# Side-chain swaps in a minibinder against a histidine phosphatase family protein

The starting design is an 83-residue minibinder that rests its third and fourth helices against a histidine phosphatase family protein from Alphaproteobacteria. Every structure and binding outcome described here is computed, not measured.

Target sequence: MMDKLLILMRHAKAVDRLEAEDDFQRGLTARGRVDSESAALAFKNAGLGVDLALVSPSWRTRQTYDLVGETLGASEVDDPMALYHASSEMLERAVLTAFQRVDRVIVVGHNPGIGGFAHALASRAGAARTLPPGYPTATAAAFSLTEKSFDTPKMVFTFNPKA

Starting binder: MKSLEEQLFDALEEILRNEPNLPEEHKSFPEQIEEAKAGNLSESDIETLIDNIEEFAGAKGILMEKAPKTVYDYRRYKRGEIS

Predicted complex (target, then binder):
């Protein structure tokens, strides 16, 4: 049995609502682009790669993925509207479905779903205190999972842009 | 006479009043606002709180007359762009 890899990443810092036509079209700030590039470097230095990306279709989540995706090497990107502001439960179901066909997945999403999912896994791993409070923009956490012990994740990586 | 920071906290509370039955994952927002008012949150933690409440508002389609401008002005003040 092969271990599964799950990276849970919140989109990077986006422009204020006043600077966009709507929430869906809010794009990254200059700070958000810098933080995304820093995350990509952290992924590279950790040797992380994925097969599939599940990316919310909003502008800020797609821009975040565009900046980290080449480093991670996914051959496939899924960005259905169901991922836009998806709950942690919806994200978990999407990941479980993805793990039926690939071993390594990144999700780029929104709070509270993305942070809630990451916190749930970190708690099961005994590592919740390593996550930054509130799961700030550009935060990423990676977990190693097994098919038989999906309930016993191991946290293998974190990125905190404020560190 | 309210400071820009006090105006910010009022605006964040106004956003939350439009959703009187906060989901479990957001139930800590009122407490976090109170901690910020008490000086118990760092500037970075306040920024994270603002980002999270804005994401909640965006997800719910909450339209606020003055809250987006107040958040925008507060951030400009913290960056030194206005006095």

On helix 3, Glu55 forms salt bridges with target Arg10 and Arg60, Asn52 makes hydrogen bonds nearby, and Glu47 and Asp51 pair with target Lys13. Helix 4 lies against target Asp16, Leu18 and Glu19. Residues belong to the binder unless assigned to the target.

## 1. Positions 55, 58 and 68

Swapping glutamate 55 to leucine, glycine 58 to asparagine and proline 68 to tryptophan is predicted to leave the binder holding far less tightly. No reliable pose emerges. Leucine cannot reproduce Glu55's salt bridges or its hydrogen bonds to target His11 and His110, a plausible cause, although the other swaps may contribute.

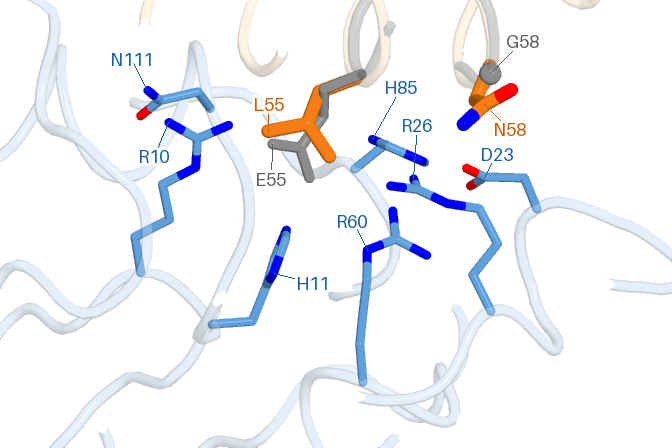
Leu55 and Asn58 overlaid on the earlier pose near target Arg10, Arg60 and His85, with old side chains gray, new ones orange and target residues blue. Here and below, any dashes link polar atoms that lie close in one sampled model; the text counts only contacts that most of the models share.

## 2. Positions 47, 68 and 69

This variant changes glutamate 47 to tyrosine, proline 68 to glutamine and lysine 69 to phenylalanine. Predicted binding declines, and the binder's placement becomes uncertain. Removing either the charge that pairs with target Lys13 or the proline against target Leu18 could be responsible.

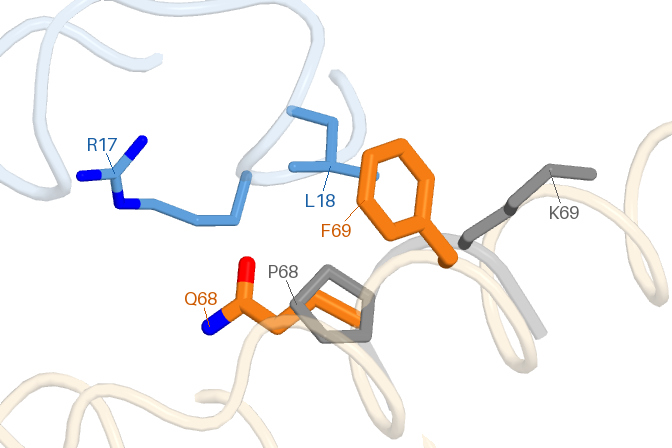
The swaps to Gln68 and Phe69 near target Arg17 and Leu18.

## 3. Positions 51 and 52

With aspartate 51 to leucine and asparagine 52 to histidine, modelled engagement wanes sharply. Asp51 pairs with target Lys13, while Asn52 hydrogen-bonds to the target's Arg10, Asn111 and Gly134 backbone. The swaps probably disrupt this polar network, though no dependable pose shows how.

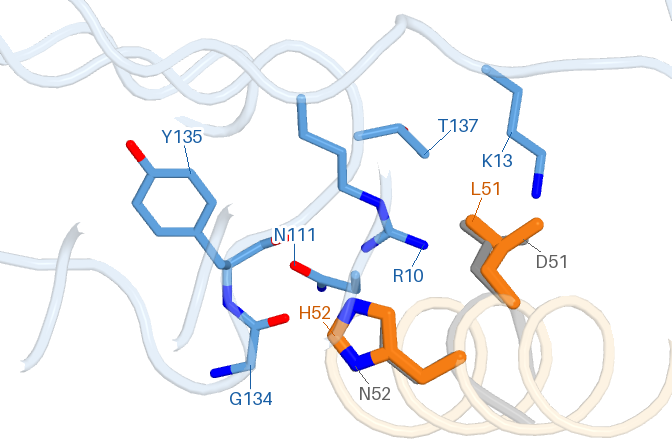
Leu51 and His52 overlaid on the earlier pose near target Arg10, Lys13 and Asn111.

## 4. Positions 33 and 58

Swapping isoleucine 33 to valine and glycine 58 to alanine is expected to tighten binding. Gly58 only grazes target Asp23 and His85, whereas alanine's methyl rests against that histidine and may also steady helix 3. Position 33 makes no lasting contact. Elsewhere, Glu25 loses its packing against target Pro112, and Glu54 no longer crowds the like-charged target Asp16. This variant becomes the current lead.

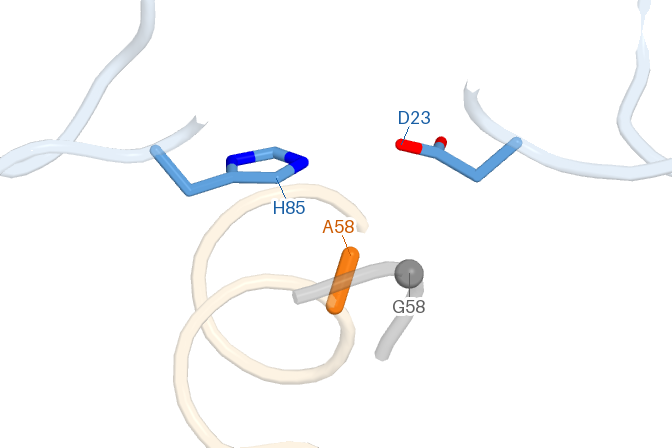
The swap to Ala58 near target Asp23 and His85.

## 5. Positions 44 and 52

The changes are serine 44 to methionine and asparagine 52 to serine. The computed outcome is a steep decline, without a trustworthy pose. Methionine lacks the hydroxyl that bonds to target Lys162, and serine is probably too short to span Asn52's partners.

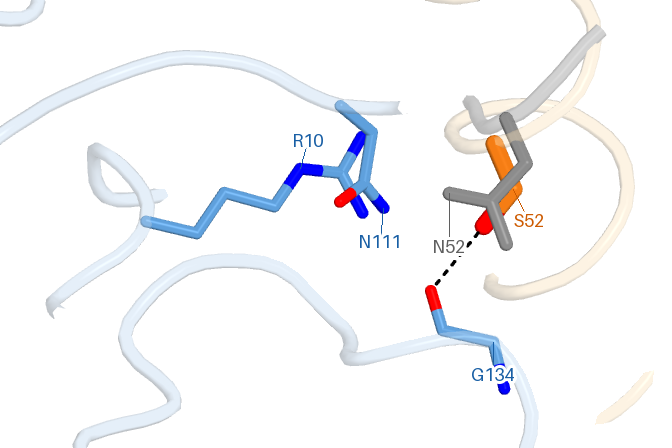
The swap to Ser52 near target Arg10, Asn111 and Gly134.

## 6. Positions 21, 26 and 68

With asparagine 21 to glutamine, histidine 26 to phenylalanine and proline 68 to valine, predicted engagement weakens. Phe26 extends the loop's contact from target Pro112 to Gly115 and Gly134, and Gln21 stays clear. However, Val68 gives up target Arg17 and Leu18, and Ala58 leaves target His85. These losses seem to outweigh the gains in the loop and elsewhere.

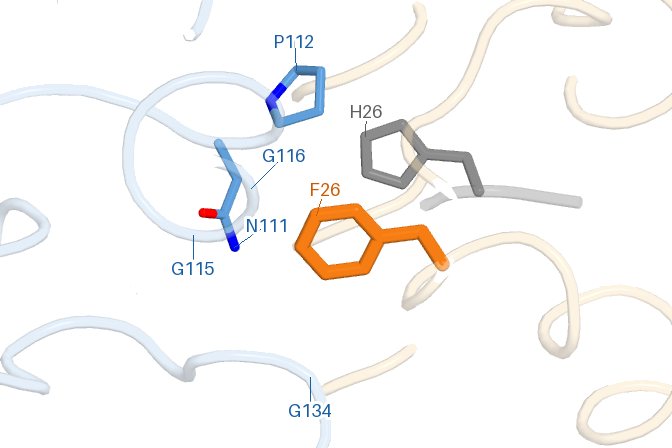
The swap to Phe26 near target Pro112, Gly115 and Gly134.

## 7. Positions 2 and 25

Swapping lysine 2 to leucine and glutamate 25 to aspartate is predicted to make binding tighter. Glu25 brushes target Pro112 and Gly116, but neither new loop residue touches the target steadily, so the contacts do not explain the gain. Both swaps enter the current lead.

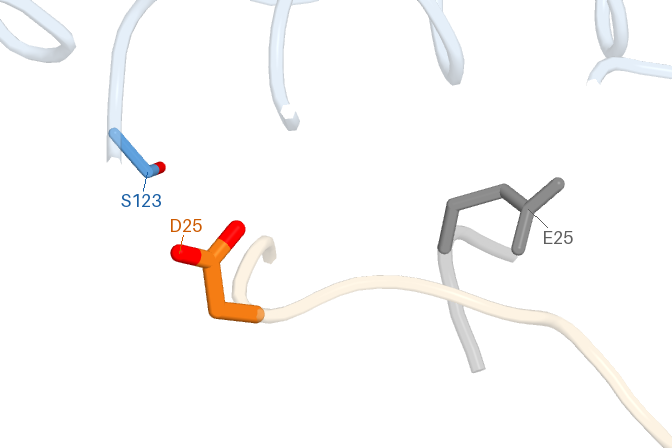
The swap to Asp25 near target Ser123, with the old binder overlaid on the new pose.

## 8. Positions 36 and 53

This variant takes alanine 36 to valine and isoleucine 53 to alanine. Computed binding declines greatly. Neither position, on helices 2 and 3 respectively, has a steady target contact before or after. Disturbed packing within the binder is one possible explanation.

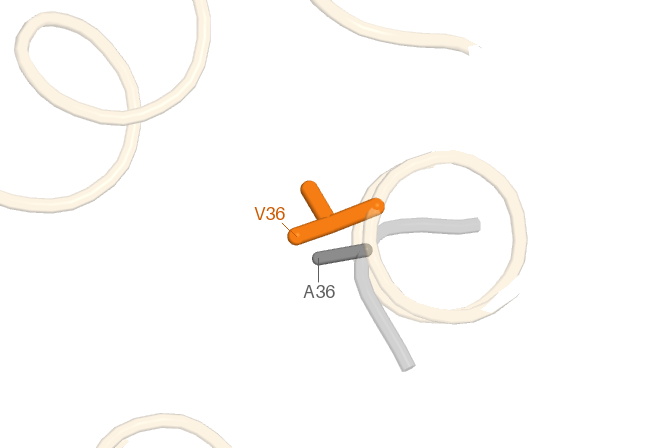
The swap to Val36, with no target residue close enough to draw.

## 9. Positions 25 and 63

With aspartate 25 to glutamate and leucine 63 to phenylalanine, modelled engagement persists essentially unchanged. The longer Glu25 reaches target Gly116 to no evident benefit, and loop position 63 stays off the interface. Neither swap is kept.

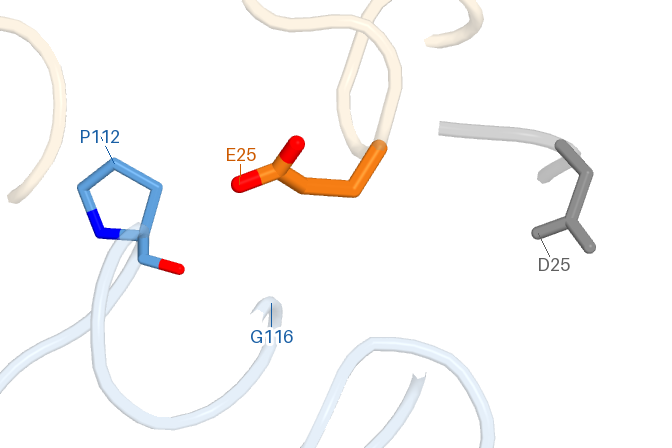
The swap to Glu25 near target Pro112 and Gly116, with the old binder overlaid.

## 10. Positions 47, 55 and 56

Swapping glutamate 47 to aspartate, glutamate 55 to aspartate and phenylalanine 56 to methionine is expected to leave binding about as tight. Asp47 still pairs with target Lys13, and position 56 still skims target Pro112. Asp55 loses glutamate's hydrogen bonds and lies near the like-charged target Asp23, but bridges target Arg26 as well as Arg10 and Arg60. Preserved charge may explain the tolerance. The current lead stands.

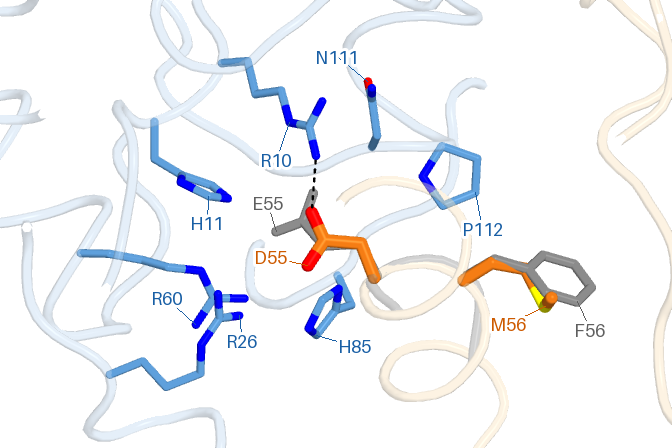
The swaps to Asp55 and Met56 near target Arg10, Arg26, Arg60 and Pro112.

## 11. Positions 25 and 62

The changes are aspartate 25 to glutamate and isoleucine 62 to tyrosine. The predicted result is a large decline. Glu25 again meets target Gly116, while loop position 62 has no steady contact either way. Since variant 9 tolerates Glu25, suspicion falls on Tyr62, though the contacts offer no mechanism.

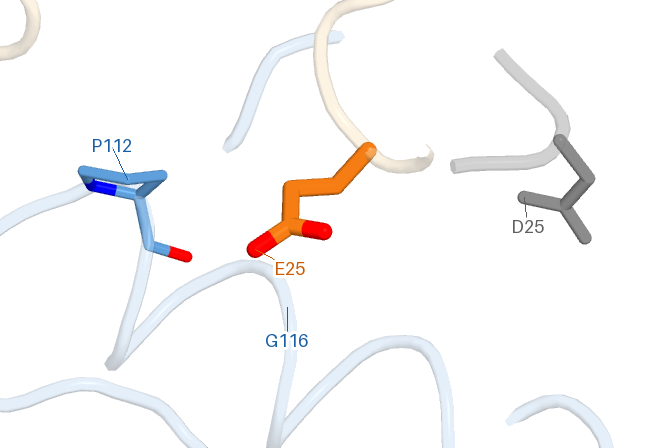
Glu25 and the overlaid old binder beside target Pro112 and Gly116.

## 12. Positions 52 and 59

With asparagine 52 to lysine and alanine 59 to isoleucine, computed engagement falls steeply, leaving no settled pose. Lysine would replace a hydrogen-bonding amide with a positive charge beside target Arg10. Isoleucine may be too bulky where Ala59 meets target His85.

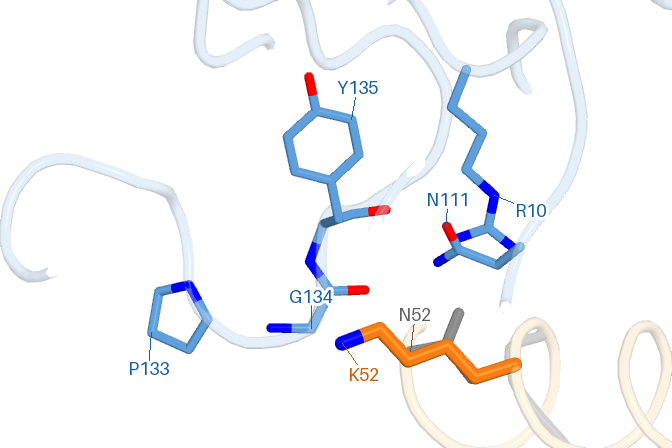
Lys52 overlaid on the earlier pose near target Arg10, Asn111 and Gly134.

## 13. Positions 47 and 56

Swapping glutamate 47 to arginine and phenylalanine 56 to threonine is predicted to loosen binding greatly. Target Lys13 loses its salt bridges to both position 47 and Asp51, and Arg47 sits near the positive target Lys162. Position 56 remains marginal at target Pro112, so charge reversal is the likelier cause, although threonine could also destabilize the helix.

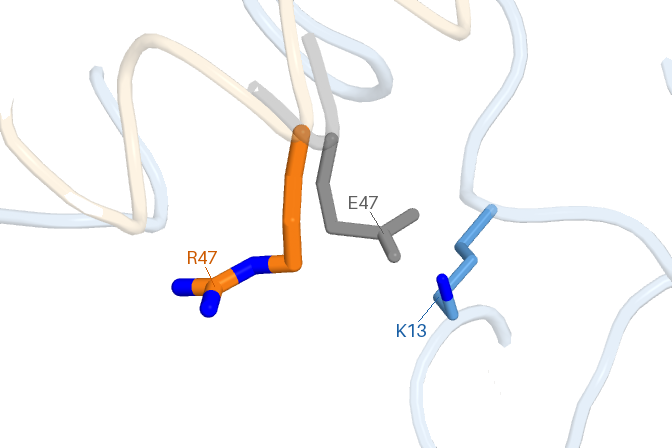
The swap to Arg47, shown with target Lys13.

## 14. Positions 26 and 55

This variant changes histidine 26 to phenylalanine and glutamate 55 to histidine. Modelled binding declines severely, and the pose is unresolved. His26 has no steady contact in the current lead, whereas Glu55 pairs with target Arg10 and Arg60, a role that a largely neutral histidine probably cannot fill.

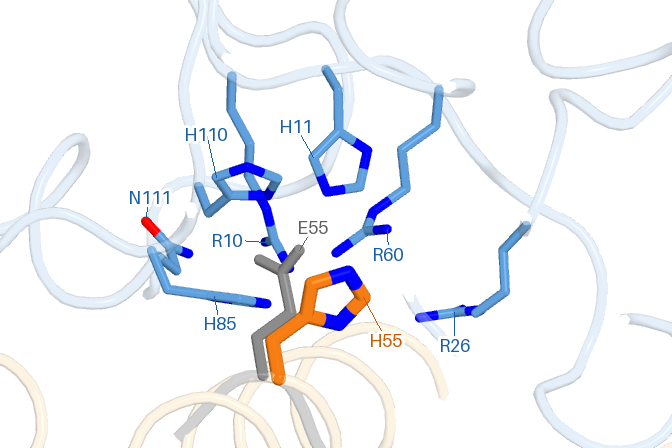
The swap to His55 near target Arg10, His11, Arg60 and His110.

## 15. Positions 24 and 59

With glutamate 24 to leucine and alanine 59 to leucine, predicted engagement wanes sharply. Loop position 24, previously free, now lies against target Asn111, Pro112 and Gly115, while position 59 trades target His85 for Pro112. The added nonpolar bulk may unseat helix 3 despite creating contacts.

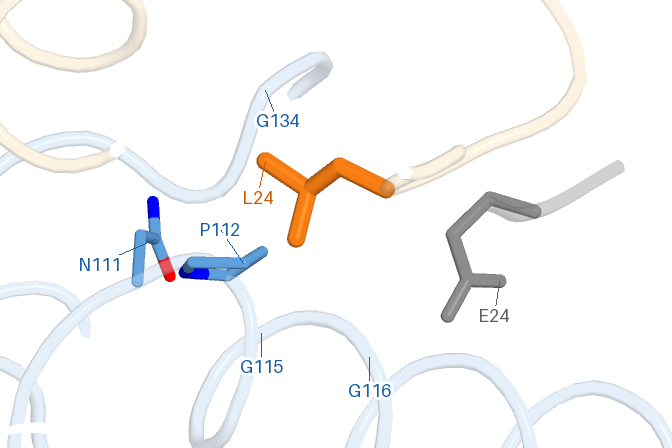
The swap to Leu24 near target Asn111, Pro112 and Gly115, with the old binder overlaid.

## 16. Positions 44, 63 and 67

Swapping serine 44 to tryptophan, leucine 63 to phenylalanine and alanine 67 to leucine is expected to tighten binding. On helix 3, Trp44 exchanges serine's hydrogen bonds to target Lys162 for packing against target Pro136, Pro161 and Lys162. Proline rings and a lysine's hydrocarbon stem suit a broad aromatic face, which plausibly explains the gain, though Phe63 and Leu67 could help without steady target contact. Thr48 also loses its bond to target Lys162, while Asp51 gains a backbone hydrogen bond to target Arg10. All three swaps join the current lead.

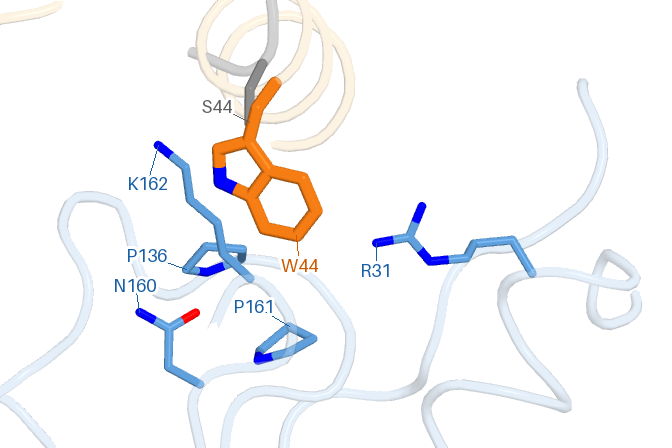
The swap to Trp44 near target Pro136, Pro161 and Lys162.

## 17. Positions 52 and 55

The changes are asparagine 52 to tyrosine and glutamate 55 to aspartate. The computed outcome is a large decline, with no credible pose. Variant 10 tolerates Asp55 in different company, which suggests that tyrosine fits poorly where Asn52 bonds to target Arg10, Asn111 and Gly134.

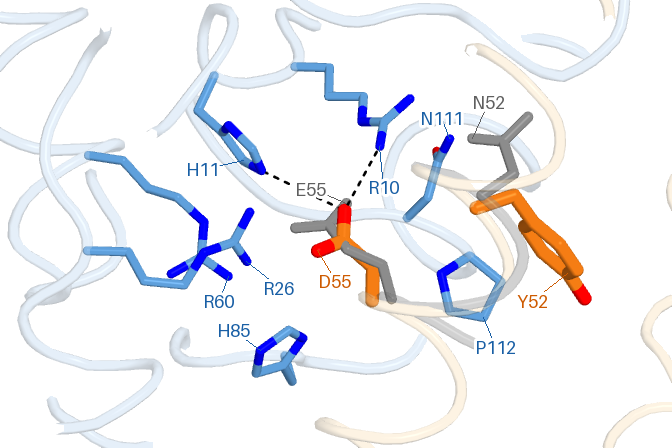
The swaps to Tyr52 and Asp55 near target Arg10, Arg60 and Asn111.

## The resulting design

Variant 16 is the best overall and is predicted to bind far better than the start. It carries Leu2, Asp25, Val33, Trp44, Ala58, Phe63 and Leu67.

Final binder: MLSLEEQLFDALEEILRNEPNLPEDHKSFPEQVEEAKAGNLSEWDIETLIDNIEEFAAAKGIFMEKLPKTVYDYRRYKRGEIS

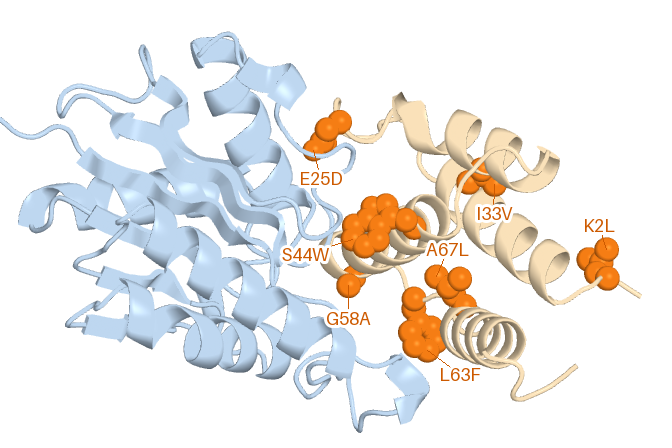
The final complex, with the target pale blue, the binder pale orange and side chains that differ from the start as orange spheres.

The predictions favor an acidic face on helix 3: carboxylates at 47 and 51 for target Lys13, and one at 55 for target Arg10 and Arg60. They also favor asparagine at 52, since every variant replacing it fares far worse, though always alongside another swap.

Around this polar center, the preferred design has a large aromatic at 44, small alanines at 58 and 59 near target His85, and Pro68 and Tyr72 against target Leu18. The predictions argue against removing or reversing the central charges, enlarging position 59, and trading helix contacts for nonpolar loop contacts. They also counsel caution at 36, 53 and 62, where swaps accompany large predicted losses despite making no steady contact with the target.